The starting design is a helical minibinder modelled against integration host factor subunit beta from Curvibacter.

Target sequence: MNRSDLINQLANRFNEIDKKDTELAVRLIFDEMANALVKGRRIEIRNFGILQARTRPSTTYRNPRTGEKLKRRSTRSIRFKEGKELRSRMAGGNSGGFACRES

Starting binder: MSVKERIAELFAKLESGMSIEEFISSLAKILVEFFKEKGIDISEESVKEFVSTIFSFMRYVMKSSGDKELKKIFNEEYGSPLN

The predicted pose of the binder on its target:
């Protein structure tokens, strides 16, 4: 599923809005989100998750076969950490120990 | 203040703590004005569903595909990716 699929689903579901204006609205939201992330802002929304851009600095490492020094380029990626997913235990293992307060 | 600027301000406010429900409500109010400018008469409640669908899709994509699909979504229309 991609951005075009999202736009098509929205335009079909909300027929008051044509496909062109649906696309403009979606683009507007994503553009401003990307701008915030590029500026180094942390997008944190409770009960949704956290989005943050991460910059991986340039590093030097050695090729283990040749011993040649190589340089890995600096990269940027966007990370998502889901809010409450890790605390929701679907299978009720009580191995955690501390969460079983009976009070 | 333009719609674009209001959305940017909303994203800046997230640092002060906002629930997904508050965020959707706030963004929906802004988008109602965006659609009204285009002559589109749509209820705030419908726009809330519109926004909710977008963010549910984003959450689904990020859980299923990780950083690769998120980067694709953000880079597809922006020209110069930060890679």
């Amino acid at each position: 599923m991609n951005r075009s699929d999202l736009i098509n689903q929205l335009a079909n579901r909300f027929n008051e809005i044509d496909k062109k204006d649906t696309e403009l609205a979606v683009r507007l939201i994503f553009d401003e989100m990307a701008n915030a992330l590029v500026k180094g802002r942390r997008i944190e929304i409770r009960n949704f998750g956290i989005l943050q851009a991460r910059t991986r600095p340039s590093t030097t490492y050695r090729n283990p076969r040749t011993g040649e020094k190589l340089k890995r380029r600096s990269t940027r990626s966007i990370r998502f950490k889901e809010g409450k997913e890790l605390r929701s235990r679907m299978a009720g293992g009580n191995s955690g120990g501390f969460a079983c307060r009976e009070s | 203040m333009s719609v674009k600027e209001r959305i940017a301000e909303l994203f800046a406010k997230l640092e002060s703590g906002m629930s997904i429900e508050e965020f959707i409500s706030s963004l929906a109010k802004i988008l109602v004005e965006f659609f009204k400018e285009k002559g589109i008469d749509i209820s705030e409640e419908s726009v809330k569903e519109f926004v909710s669908t977008i963010f549910s899709f984003m959450r689904y994509v990020m859980k299923s595909s990780g950083d690769k699909e998120l980067k694709k979504i953000f880079n597809e229309e922006y020209g110069s990716p930060l890679n």

The binder's first two helices lie against the target's helix at Asp21 to Met33 and its strand and loop at Ile43 to Phe48. The third runs across target Leu6, Leu10, Phe14 and Phe30, and the fourth reaches the strand around Ile78. All structures and changes in binding described here are computed, not measured. Each trial modifies the parent, the best design so far, and the replaced residues are always the binder's.

Trial 1 combines p.Glu22Asp, p.Phe35Asn and p.Phe50Leu. Glu22 grazes target Arg46, Phe35 rests on Ile17 and Ala25, and Phe50 covers Leu10, Phe14, Ile17, Thr22 and Ala25. The variant scores level with the parent, which stays. Asp22 and Asn35 make no lasting contact, but Leu50 keeps target Leu10, Phe14 and Ile17, suggesting that a smaller nonpolar group can serve this patch.

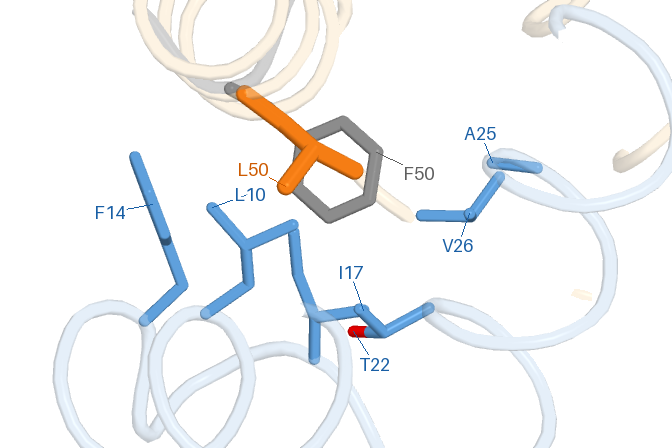
Close-up of p.Phe50Leu near target Leu10, Phe14 and Ile17, with the old side chain gray, the new one orange and target residues blue. The close-ups each come from a single predicted structure, whose polar contacts are dashed; a bond that most other predictions lack is treated as absent in the text.

Trial 2, p.Lys63Arg, changes a lysine that forms a salt bridge with target Glu82. Predicted binding hardly moves, so the parent stands. Arginine makes the same bridge, and either positive group seems adequate.

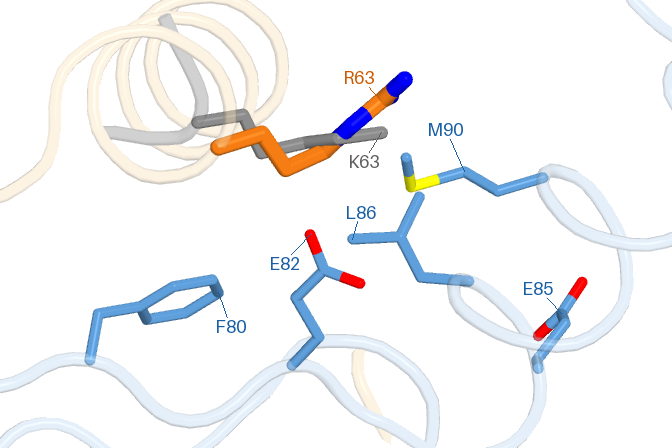
p.Lys63Arg beside target Glu82 and Leu86.

Trial 3 makes p.Lys4Glu, p.Asp67Asn and p.Tyr78Met. Lys4 pairs with target Glu32 and Asp67 with Arg79, while Tyr78 hydrogen-bonds to the backbone of Phe30. The set is predicted to be harmless but no help, and is dropped. All those links disappear. Asn67 bonds to the backbone of target Ile78 and binder Glu77 finds new packing, which may compensate.

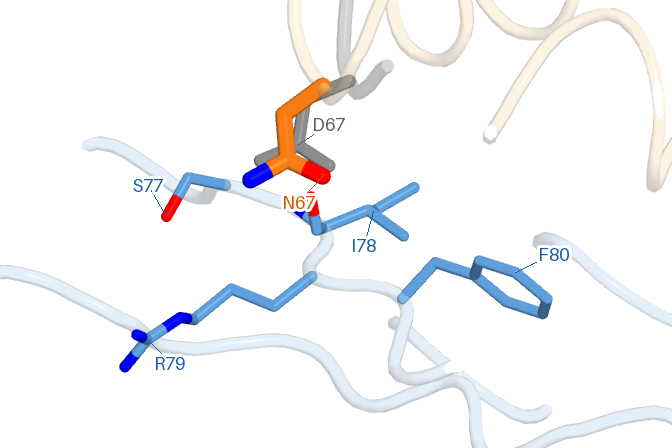
p.Asp67Asn near target Ile78 and Arg79.

In trial 4, p.Phe11Ala removes a ring lying on target Glu32, Met33 and Ile43. By the model, the variant is about as likely to bind as the parent, which remains. Alanine only brushes the target, but binder Leu14 picks up Ile43 and a backbone bond to Glu44, perhaps covering for the ring.

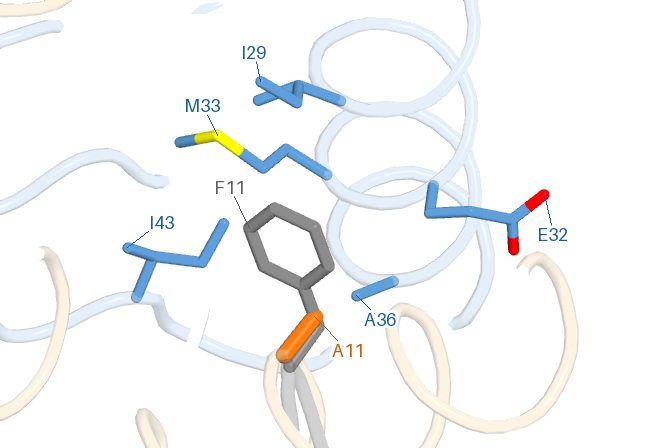
p.Phe11Ala near target Glu32, Met33 and Ile43.

Trial 5 tests p.Phe57Ile where the binder meets target Met1, Asn2 and Leu6. There is no predicted gain or loss, and the parent is kept. Isoleucine still reaches Met1 and Leu6, so nonpolar contact probably matters more here than aromaticity.

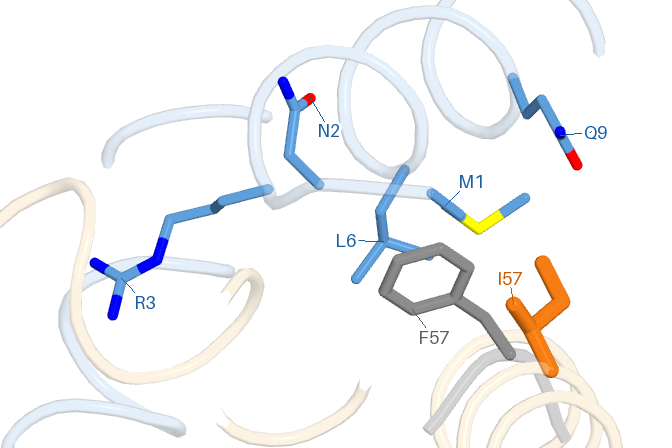
p.Phe57Ile near target Met1, Asn2 and Leu6.

Trial 6 brings p.Arg59Lys, p.Val61Ala and p.Leu82Ala. Arg59 bonds to the backbone of target Asn47, lies on Phe48 and pairs with Glu82. Val61 skims Met1, and Leu82 has no stable partner. Affinity is expected to stay much the same, and the parent continues. Lys59 retains Asn47 and Phe48 without the salt bridge, which thus looks dispensable. Neither alanine engages the target.

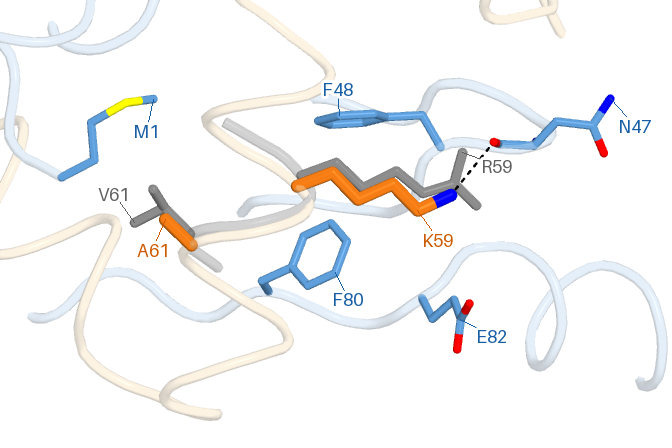
p.Arg59Lys and p.Val61Ala with target Met1, Asn47, Phe48 and Glu82.

In trial 7, p.Glu49Leu replaces an acid that pairs with target Arg13 and touches Phe14. It scores alongside the parent and is set aside. Leucine keeps only Phe14, suggesting that this charge pair contributes little overall.

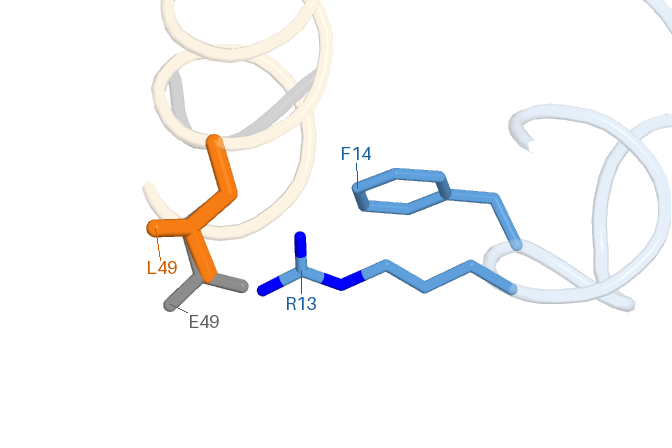
p.Glu49Leu beside target Arg13 and Phe14.

Trial 8, p.Glu77Ile, alters a loop residue in glancing contact with target Arg3. The replacement is predicted to be neutral and is not kept. Isoleucine settles against Arg3 and Phe30, so added contact need not mean a predicted gain.

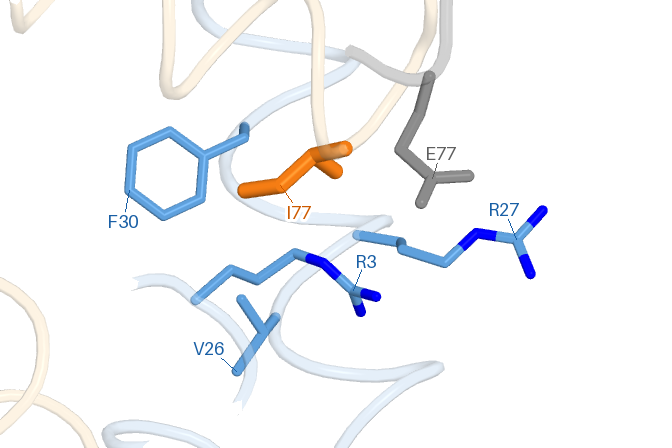
p.Glu77Ile near target Arg3 and Phe30, with the old binder laid onto the new pose.

Trial 9 joins p.Phe11Asp, p.Leu14Arg and p.Phe50Asp. Phe11 touches target Glu32, Met33 and Ile43, Leu14 touches Ile45, and Phe50 covers the Leu10 patch. The result is a large predicted loss, and the parent stays. No reliable pose emerges, so new contacts cannot be read. Since Ala11 and Leu50 are tolerated, the likely trouble is the cost of burying charges against nonpolar surface, though no one replacement can be blamed.

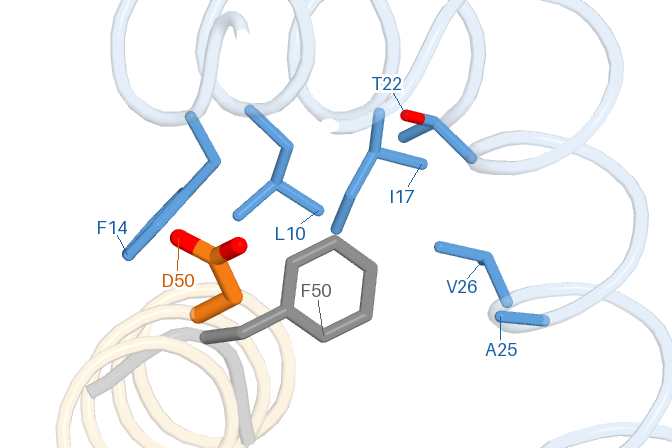
p.Phe50Asp near target Leu10, Phe14 and Ile17, with the variant laid onto the earlier design's pose.

Trial 10 makes p.Phe74Ile, at a ring seated on target Phe30, Met33, Ala34 and Ile78. This is expected to enhance affinity, and the variant becomes the parent. Ile74 keeps the first three partners, and its backbone bonds to target Arg3. Binder Lys71 also gains a bond to the backbone of Arg76. The smaller, branched side chain may let the fourth helix settle more comfortably.

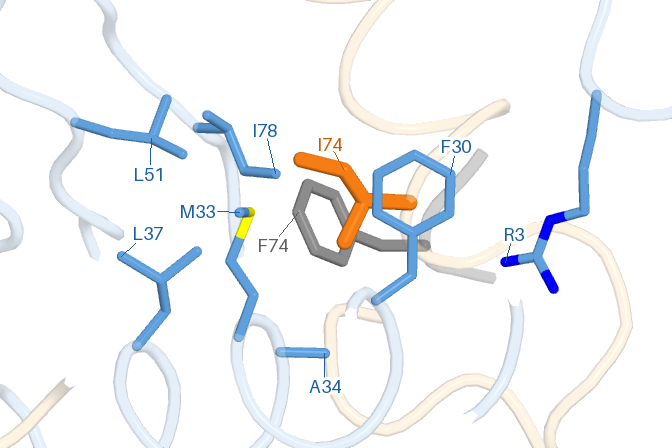
p.Phe74Ile among target Arg3, Phe30, Met33, Ala34 and Ile78.

Trial 11 adds p.Asp41Asn, p.Leu70Met and p.Glu76Gln. Asp41 grazes target Glu16, Leu70 now rests on Phe80, and Glu76 lies against Arg3. The variant scores on a par with the parent and is not adopted. Asn41 remains marginal, Met70 only skims target Leu51, and Gln76 hydrogen-bonds to Arg3. Small gains and losses may cancel.

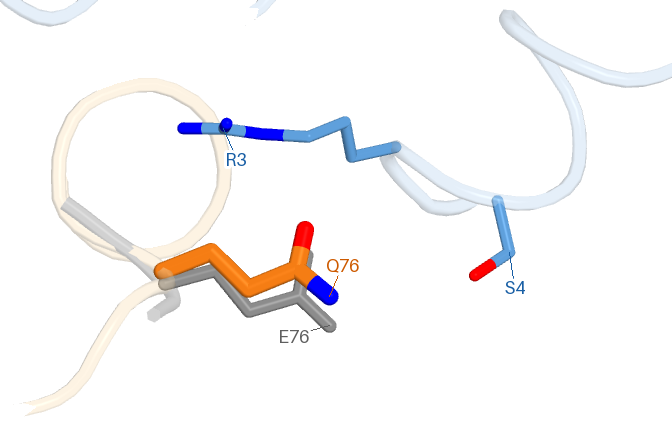
p.Glu76Gln beside target Arg3 and Ser4.

Trial 12 groups p.Lys4Met, p.Leu27Asn and p.Phe34Tyr. Lys4 contacts target Leu28 and Glu32, Leu27 meets Ile29, and Phe34 spans Leu24, Ala25 and Leu28. The model makes this variant far less likely to bind, so the parent holds. Met4 and Asn27 largely lose touch, and Tyr34 keeps only Leu28. Lys4's salt bridge is also absent in trial 3 without harm, so weakened nonpolar packing along this target helix is the likelier cause.

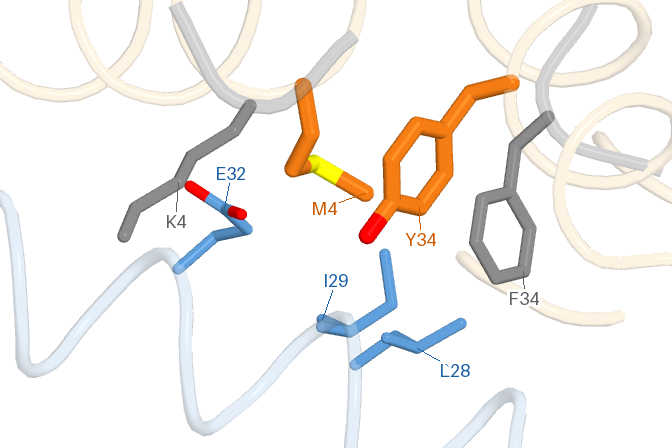
p.Phe34Tyr and p.Lys4Met near target Leu28, Ile29 and Glu32, with the old binder laid onto the new pose.

Trial 13 introduces p.Ser46Arg, p.Leu70Asn and p.Lys71Gln. Ser46 touches target Phe14, Leu70 touches Phe80, and Lys71 lies on Ile78 while bonding to the backbone of Arg76. Together they give a predicted gain, and all three pass into the new parent. Arg46 keeps Phe14, pairs with target Glu16 and bonds to the backbone of Arg13. Asn70 and binder Asp67 bond to the backbone of target Ile78, and Gln71 rests on Ser77. Both the charge pair and the anchoring to the strand could help, but their shares cannot be separated.

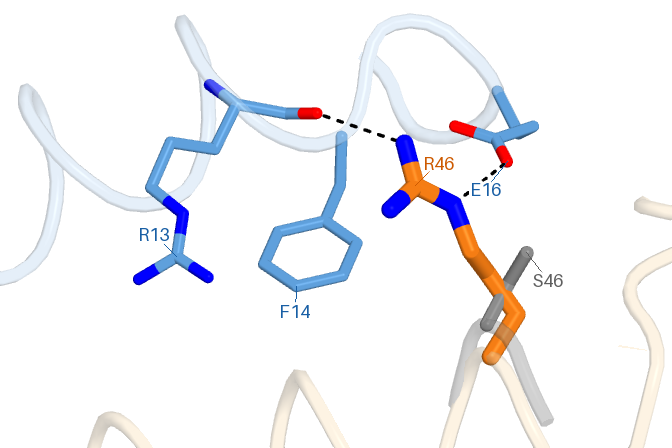
p.Ser46Arg with target Arg13, Phe14 and Glu16.

Trial 14, p.Asn83Gln, lengthens the binder's terminal residue, which lightly touches target Arg76. It scores below the parent and is discarded. Gln83 has no steady partner, binder Pro81 leaves target Ala34 and Asn35, and binder Glu76 loses its salt bridge to Arg3. The tail may be displaced, though the contacts do not show why.

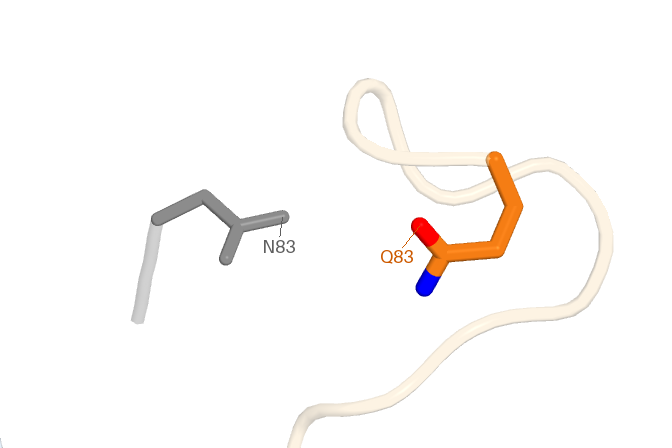
p.Asn83Gln with the old binder laid onto the new pose and no target residue close enough to draw.

Trial 15 combines p.Ile20Phe, p.Lys38Arg and p.Asn83Gln. Ile20 sits on target Ile45, Asn47 and Phe48 with a backbone bond to Arg46, Lys38 touches Asp21, and Asn83 grazes Arg76. The set is predicted to be harmful, leaving the parent in place. Phe20 preserves the old contacts, while Arg38 pairs with Asp21 but approaches the like-charged target Lys20. The tail again loses packing, so Gln83 alone might explain the result.

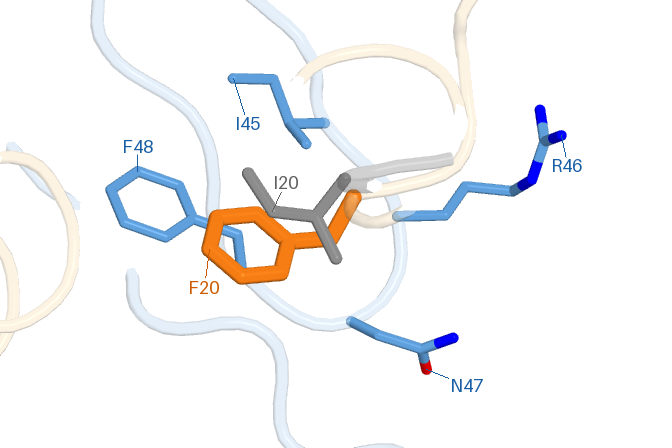
p.Ile20Phe against target Ile45, Arg46, Asn47 and Phe48.

Trial 16 makes p.Thr53Ser, p.Met58Phe and p.Arg59Lys. Thr53 touches target Leu10 and bonds to Arg13, Met58 nestles among Phe30, Met33 and Phe48, and Arg59 engages Asn47, Phe48, Glu82 and Leu86. These are expected to reduce affinity sharply and are not kept. Ser53 loses Leu10, Phe58 additionally reaches Leu51, and Lys59 retains the bridge to Glu82. Neighboring binder Ile54 and Phe55 shed contacts. As Lys59 is tolerated in trial 6, crowding by the rigid ring or loss of threonine's methyl group seems more plausible.

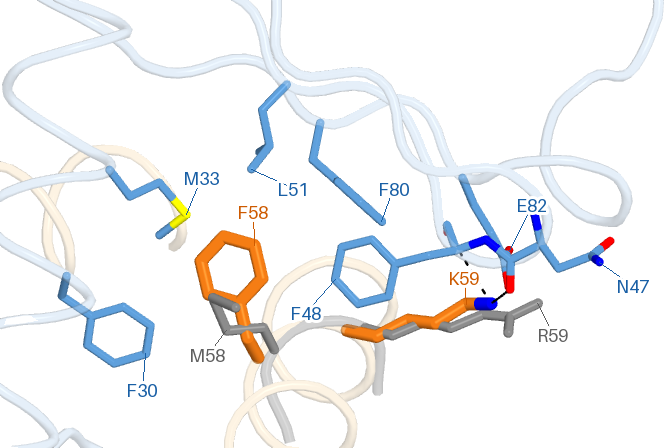
p.Arg59Lys and p.Met58Phe among target Phe30, Met33, Phe48 and Glu82.

Trial 17 tests p.Leu14Tyr, p.Phe35Trp and p.Arg46Gln. Leu14 lies on target Ile43 and Ile45, Phe35 on Ile17 and Ala25, and Arg46 engages Arg13, Phe14 and Glu16. The variant scores far below the parent, which is retained. Tyr14 adds bonds to the target strand's backbone and Trp35 keeps its partners, but binder Phe34 loses target Ala25 and Leu28. Gln46 has only a neutral hydrogen bond to Glu16 in place of the salt bridge. Extra bulk, lost charge or both may be responsible.

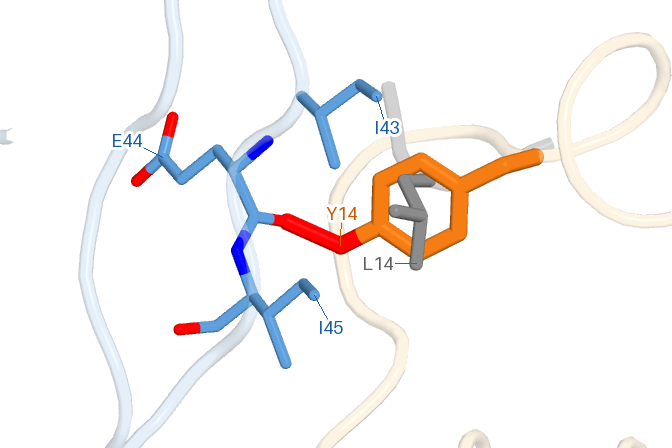
p.Leu14Tyr beside target Ile43, Glu44 and Ile45.

The best design is the one from trial 13, carrying p.Ser46Arg, p.Leu70Asn, p.Lys71Gln and p.Phe74Ile. It shows a large predicted gain over the start, with a confidently modelled interface.

Final binder: MSVKERIAELFAKLESGMSIEEFISSLAKILVEFFKEKGIDISEERVKEFVSTIFSFMRYVMKSSGDKENQKIINEEYGSPLN

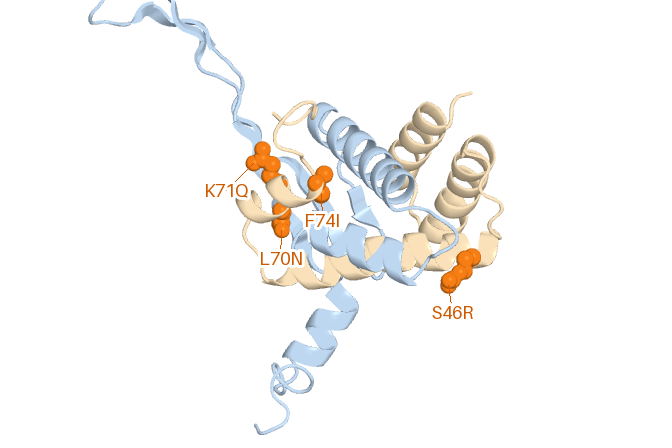
The whole final complex, with the target pale blue, the binder pale orange and side chains that differ from the start as orange spheres.

The predictions favor a nonpolar core with polar anchors around it. Binder positions 14, 20, 27, 34, 50, 54, 55 and 58 supply hydrophobic side chains to the target's helices and its Ile43 to Phe48 segment, although several are never varied alone or at all. Larger is not necessarily better: isoleucine is preferred to phenylalanine at binder position 74, against target Phe30 and Met33, and positions 11, 50 and 57 tolerate smaller nonpolar residues. At the rim, the favored combination is binder Arg46 facing target Glu16, with Asn70 and Gln71 along the Ile78 strand. The starting salt bridges from binder positions 4, 49, 59 and 67 appear negotiable.

The model argues against lengthening binder Asn83 to glutamine. With less certainty, because these replacements come in groups, it also disfavors charges on the nonpolar patches, polar groups at binder positions 27 and 34, and bulkier aromatic residues at 14, 35 and 58.